Editing an antibody Fv against 50S ribosomal protein L30e from Nitrososphaerota

Target sequence: MKVLEKVIRDAVAADKYKSGVKEVLQSVKGTKLIIVSKSIDSADRAKLEEQAKAANVAVYEYHGTSVQLGKLCNKPFRITAIAIKSGTAAEIEAIMAEKEAAAAK

Starting Fv, with heavy and light chains each numbered sequentially: VH: QVQLQQSAAELARPGASVKMSCKASGYTSKYFGFHWVKQRPGQGLEWIGYISIHLGLTEYNQNFKDKTTLTADKSSSTAYMQLNSLTSEDSAVYYCARDDVETWFAYWGQGTLVTVSA VL: DIVLTQSPASLAVSLGQRATISCRASESVKGFGQSFLNWFQQTPGQPPKLLIYGASNLASGVPARFSGSGSGTDFSLNIHPMEEDDTAMYFCQQLLKVPFTFGGGTKLEIK

All structures and binding effects here are computer predictions, not measurements.

Variant 1. For heavy S52N + light F32L, the predicted verdict is much weaker binding. In the starting design, our incumbent, heavy Ser52 hydrogen-bonds to the target's Glu93, and light Phe32 lies against its Glu5, Lys6 and Arg9. The variant has no reliable modelled pose, so we cannot tell which edit does the harm.

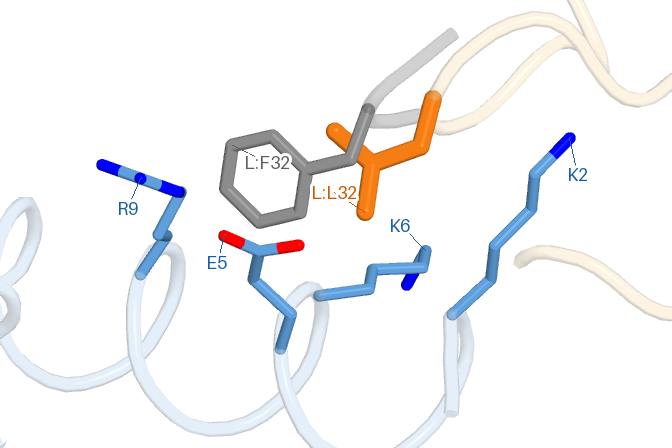
Light F32L beside target Lys2, Glu5, Lys6 and Arg9, with the old side chain gray, the new one orange and target residues blue. Throughout, dashed lines are the polar contacts of just the one model drawn; the discussion ignores those that don't recur across predictions.

Variant 2. Set against the incumbent, heavy Y50G + heavy L55P + light V98I is predicted to be far worse. Heavy Tyr50 normally covers target Ala89 and Ala90 and hydrogen-bonds to Glu93, which heavy Leu55 also touches; light Val98 meets target Thr88. No dependable pose emerges. Glycine removes the ring and proline constrains the loop, so either could be responsible.

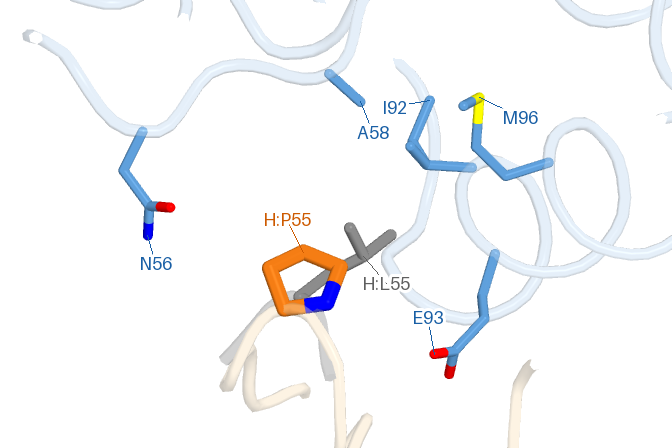
Heavy L55P, overlaid on the earlier pose, near target Asn56, Ala58, Ile92, Glu93 and Met96.

Variant 3. With heavy S29Y + light L96F, the binder is expected to bind more tightly. Heavy residue 29 trades a hydrogen bond to target Glu100 for packing against Glu100 and Ala101, while heavy Tyr31 gains a backbone hydrogen bond to Glu100. Light residue 96 stays against target Lys6 and adds a backbone hydrogen bond to it. These gains apparently outweigh heavy Glu102 approaching the like-charged target Glu98. Both edits enter the incumbent.

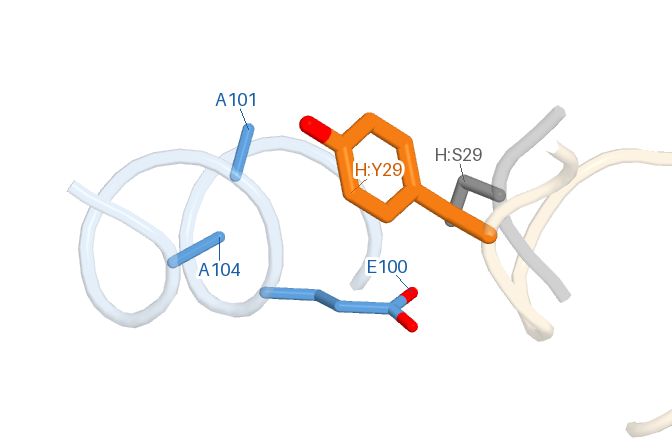
Heavy S29Y beside target Glu100, Ala101 and Ala104.

Variant 4. As a result of heavy Y29F + heavy Y50S + heavy L57I + light F96Y, predicted affinity falls sharply. The edits alter both new rings, shrink heavy Tyr50 and reshape heavy Leu57, which rests on target Ala89 and Ile92. Without a trustworthy pose, losing the Tyr50 ring is only a suspect.

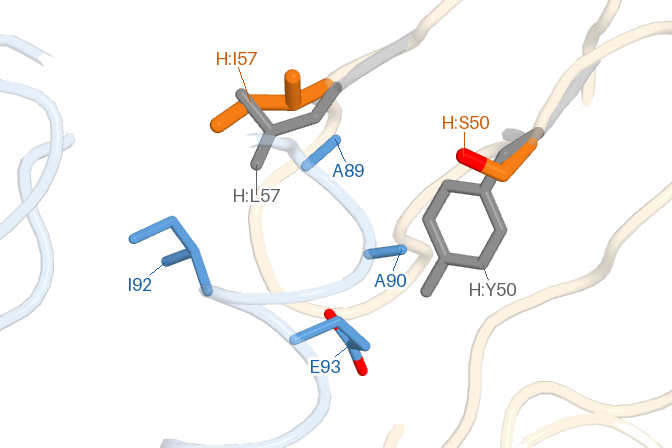
Heavy Y50S and L57I near target Ala89, Ala90, Ile92 and Glu93.

Variant 5. Adding light G31R + light L95V + light F100Y should, by prediction, make binding much tighter. Light Gly31 had no stable contact, whereas arginine lies along target Lys6 and forms a salt bridge with Asp10. Light Tyr100 keeps the ring against target Ala90 and adds a hydrogen bond to Thr88, as its hydroxyl would allow. Light Val95 only grazes target Met1. The new polar contacts plausibly explain the gain, and all three edits are carried forward.

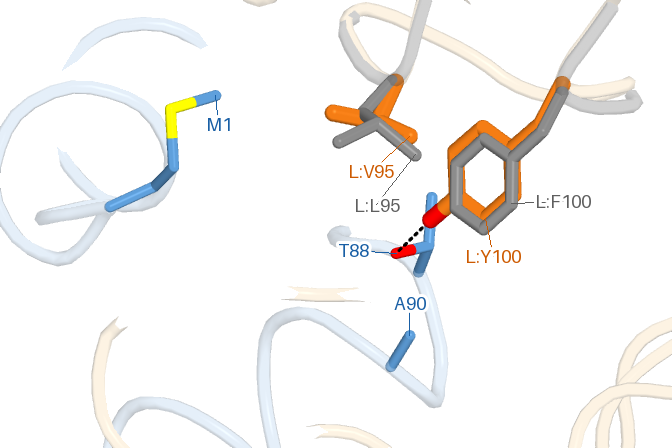
Light F100Y and L95V with target Met1, Thr88 and Ala90.

Variant 6. The binder bearing heavy Y31W + heavy E59R + light Q34P is predicted to stick far less well than the incumbent. Heavy Tyr31 spans target Glu93, Met96, Ala97 and Glu100, while heavy Glu59 and light Gln34 hydrogen-bond to the backbone of target Ala89 and Lys2, respectively. A bulkier ring, a reversed charge and a proline could each disturb these contacts, but the pose is too uncertain to say.

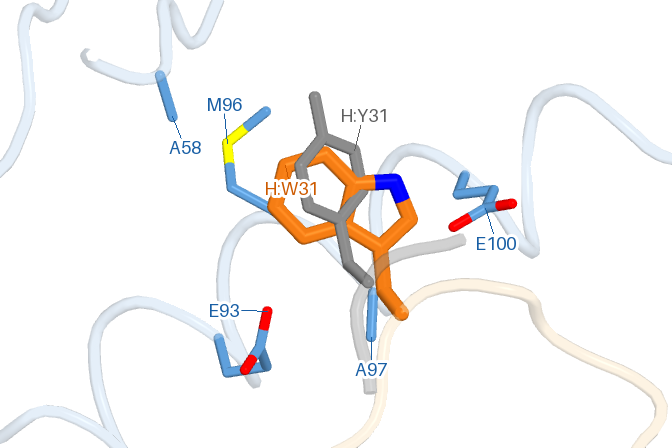
Heavy Y31W, overlaid on the earlier pose, near target Ala58, Glu93, Met96, Ala97 and Glu100.

Variant 7. For heavy Y50I + heavy T103F + light R31W, the computed verdict is much poorer binding. Heavy Ile50 still covers target Ala89 and Ala90 but no longer reaches Glu93, and heavy Phe103 finds no lasting partner. Light Trp31 spreads over target Glu5, Lys6 and Arg9, giving up the Asp10 salt bridge. Heavy Glu102 also loses a backbone-to-backbone hydrogen bond with target Met1. The added bulk apparently fails to offset these losses.

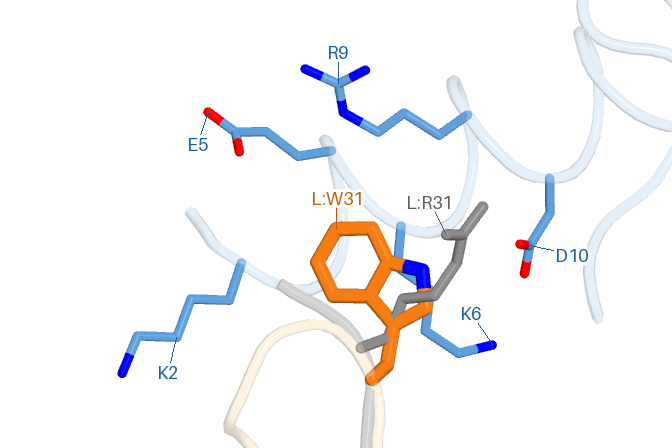
Light R31W with target Lys2, Glu5, Lys6, Arg9 and Asp10.

Variant 8. Relative to the incumbent, heavy Y29F + heavy G33S + light F32V is predicted to be far worse. Heavy Tyr29 loses its hydroxyl beside target Glu100, heavy Gly33 gains a side chain near target Glu93, and light Phe32 loses the ring lying on target Glu5, Lys6 and Arg9. No credible pose is available to separate these effects.

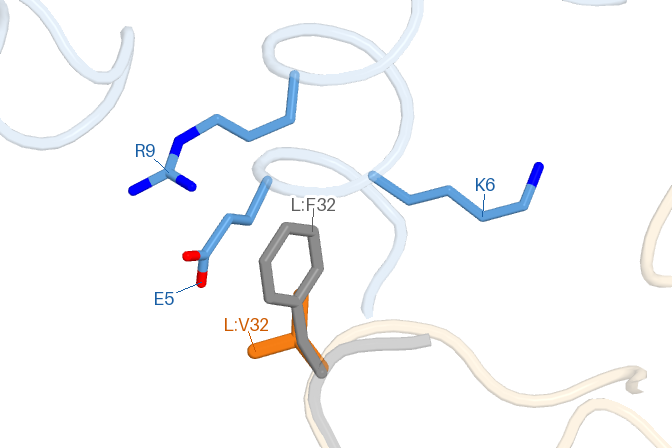
Light F32V, overlaid on the earlier pose, near target Glu5, Lys6 and Arg9.

Variant 9. With heavy T58M + heavy E59Q, the binder is expected to bind much less tightly. Local contacts do not explain this: heavy residue 58 still brushes target Ala89, and heavy Gln59 keeps glutamate's contacts with Thr88 and the Ala89 backbone. The cost may be indirect, since heavy Tyr50, Leu55 and Glu102 lose their hydrogen bonds to target Glu93, Asn56 and Met1, respectively.

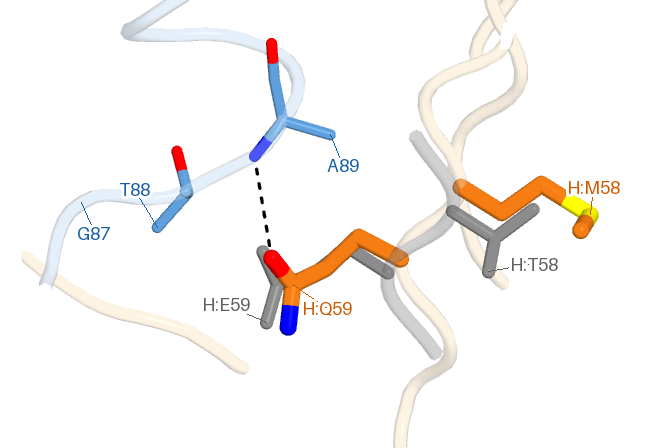
Heavy E59Q and T58M beside target Gly87, Thr88 and Ala89.

Variant 10. Following heavy Y50P + heavy V101A + light Y53W + light Y100F, computed affinity drops steeply. The edits remove the heavy Tyr50 ring, trim heavy Val101 where it meets target Glu98 and Ala101, enlarge a light framework residue near target Met1, and delete light Tyr100's hydroxyl beside target Thr88. The complex cannot be modelled reliably, so the blame stays unassigned.

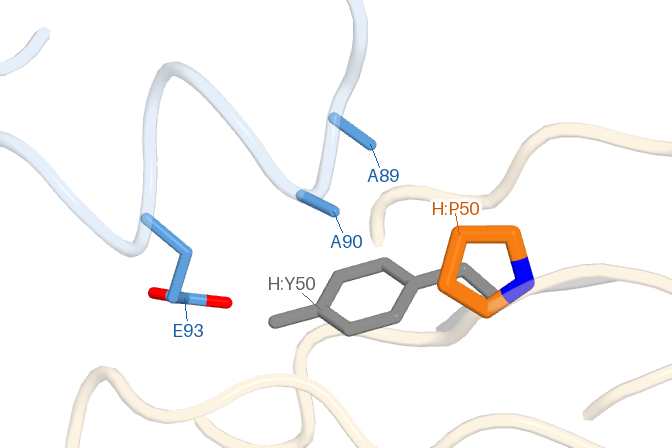
Heavy Y50P, overlaid on the earlier pose, near target Ala89, Ala90 and Glu93.

Variant 11. Adding heavy K30Y + heavy L55Y + heavy T103Y is expected to make binding far weaker. Heavy residue 30 keeps its backbone hydrogen bond to target Glu100, and heavy residue 103 still only skims target Met1. Heavy Tyr55 touches target Asn56 and Ala58 but loses leucine's Glu93 contact and its hydrogen bond to Asn56, while heavy Leu57 leaves target Ile92. The ring may fit poorly here, despite new backbone hydrogen bonds elsewhere.

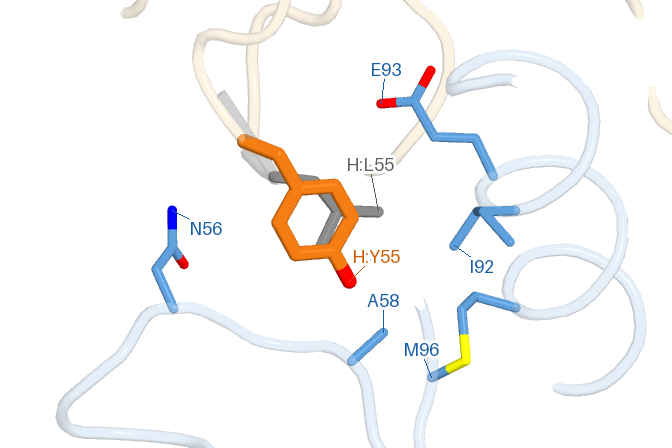
Heavy L55Y among target Asn56, Ala58, Ile92, Glu93 and Met96.

Variant 12. The binder carrying heavy H54E + light Q34E is predicted to hold the target far less well than the incumbent. Heavy residue 54 loses its faint contact with target Asn56. Light Glu34 still touches target Lys2 but drops the hydrogen bond to its backbone, perhaps because glutamate lacks glutamine's amide donor. The bond between heavy Glu102 and target Met1 disappears too.

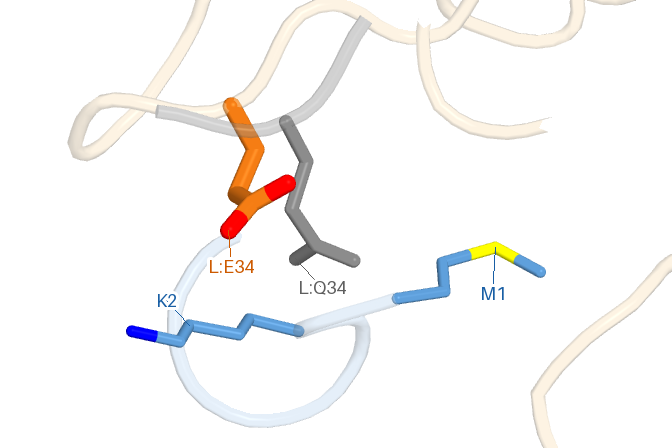
Light Q34E beside target Met1 and Lys2.

Variant 13. For heavy V101I + light Q34W + light V98L, the modelled verdict is much weaker binding. Heavy Ile101 reaches target Ala97 as well as Glu98 and Ala101, and light Leu98 stays on target Thr88. Light Trp34, however, loses the hydrogen bond to the target's Lys2 backbone. Heavy Tyr50 and Glu102 also lose theirs to target Glu93 and Met1, suggesting that the larger side chains shift the fit.

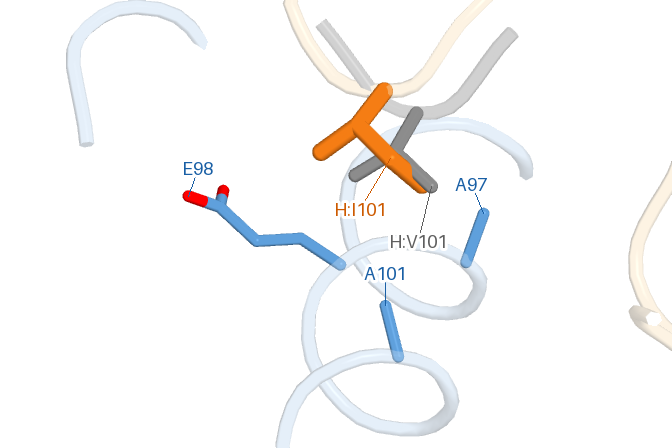
Heavy V101I with target Ala97, Glu98 and Ala101.

Variant 14. Compared with the incumbent, heavy F32H + heavy S52R + heavy L57I is predicted to be far worse. Heavy Phe32 only grazes target Glu93, heavy Ser52 hydrogen-bonds to it, and heavy Leu57 covers target Ala89 and Ile92. Arginine complements glutamate in charge but may be too large for serine's space; with no reliable pose, that remains a guess.

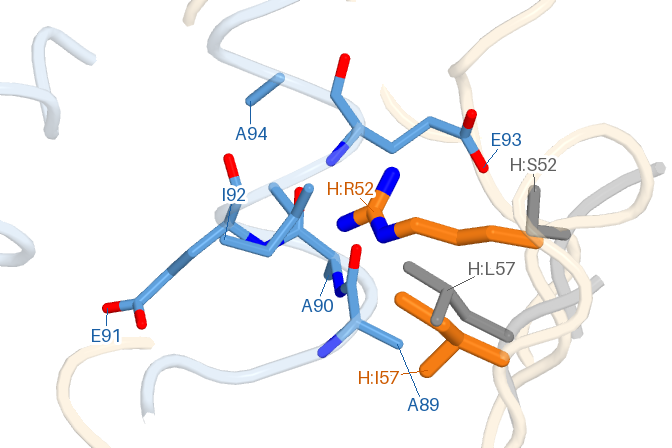
Heavy L57I and S52R, overlaid on the earlier pose, near target Ala89 through Ala94.

Variant 15. With heavy Y31F + heavy F32Y + heavy L57I + light R31Y, the binder is expected to bind much less tightly. Heavy Phe31 keeps tyrosine's contacts, and heavy Tyr32 gains a backbone hydrogen bond to target Glu93. However, heavy Ile57 loses target Ile92, light Tyr31 exchanges the target Asp10 salt bridge for packing on Arg9, and light Phe32 slips off target Lys6. The neighbouring light-chain rings may compete for room.

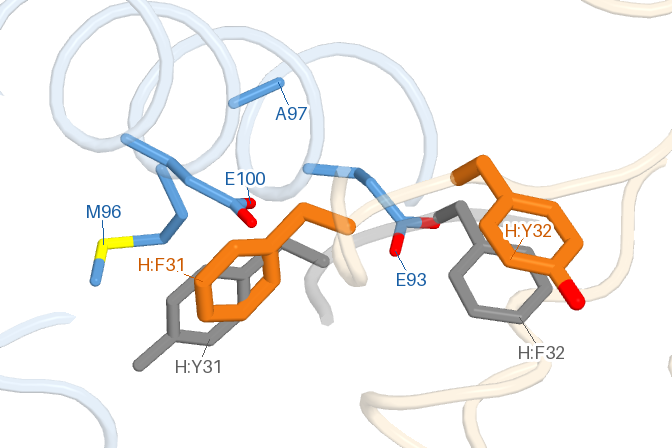
Heavy Y31F and F32Y with target Glu93, Met96, Ala97 and Glu100.

Variant 16. As a result of heavy F32G + heavy I53L + light R31L + light F32G, predicted affinity increases. Light Leu31 takes over the target's Glu5, Lys6 and Arg9, whose side chains offer hydrocarbon stems, as light Gly32 vacates that surface. Heavy Gly32 gains a backbone hydrogen bond to target Glu93, and heavy Leu53 makes no steady contact. The Asp10 salt bridge and the heavy Tyr50 and Leu55 hydrogen bonds vanish, so their loss alone cannot explain earlier setbacks. All four edits are kept.

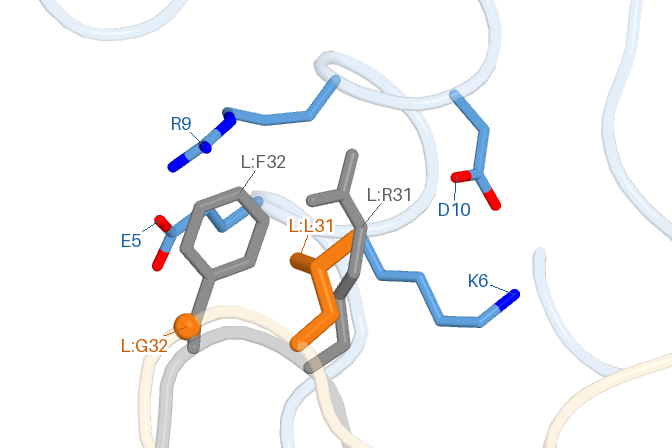
Light R31L and F32G with target Glu5, Lys6, Arg9 and Asp10.

The best design combines variants 3, 5 and 16 and is predicted to bind far better than the start, with a confidently modelled interface.

Final sequence: VH: QVQLQQSAAELARPGASVKMSCKASGYTYKYGGFHWVKQRPGQGLEWIGYISLHLGLTEYNQNFKDKTTLTADKSSSTAYMQLNSLTSEDSAVYYCARDDVETWFAYWGQGTLVTVSA VL: DIVLTQSPASLAVSLGQRATISCRASESVKLGGQSFLNWFQQTPGQPPKLLIYGASNLASGVPARFSGSGSGTDFSLNIHPMEEDDTAMYFCQQVFKVPYTFGGGTKLEIK

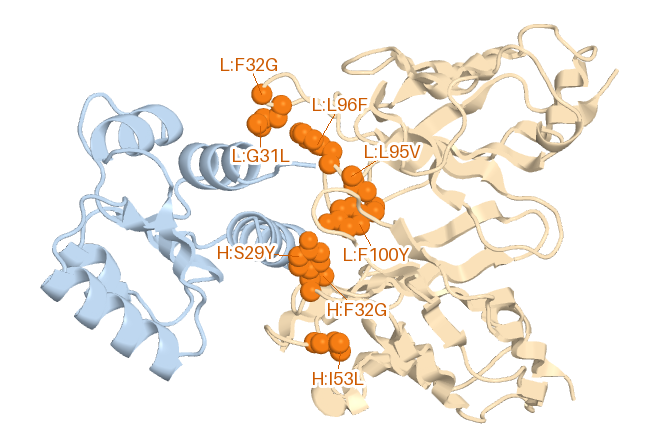
The final complex, with the target pale blue, the binder pale orange and side chains that differ from the start as orange spheres.

What does this target want? No edit appears alone, so these preferences are inferences. Along the target's stretch from Thr88 to Ala101, the predictions favor aromatic cover from heavy Tyr29, Tyr31, Tyr50 and Trp104, with leucines at heavy 55 and 57. Target Glu93 suits small partners, heavy Ser52 and the backbone of heavy Gly32. Target Thr88 and Ala89 take hydrogen bonds from light Tyr100 and heavy Glu59, respectively.

At the target's N-terminus, the predictions favor light Phe96 against Lys6 and a single side chain across Glu5, Lys6 and Arg9, best supplied here by light Leu31 beside Gly32. They also favor keeping the hydrogen bonds from light Gln34 and heavy Glu102 to the backbone of target Lys2 and Met1. They argue against replacing heavy Tyr50, Ser52, Leu57 or Glu59 or light Gln34, putting proline at contact positions, or placing large rings at both light 31 and 32.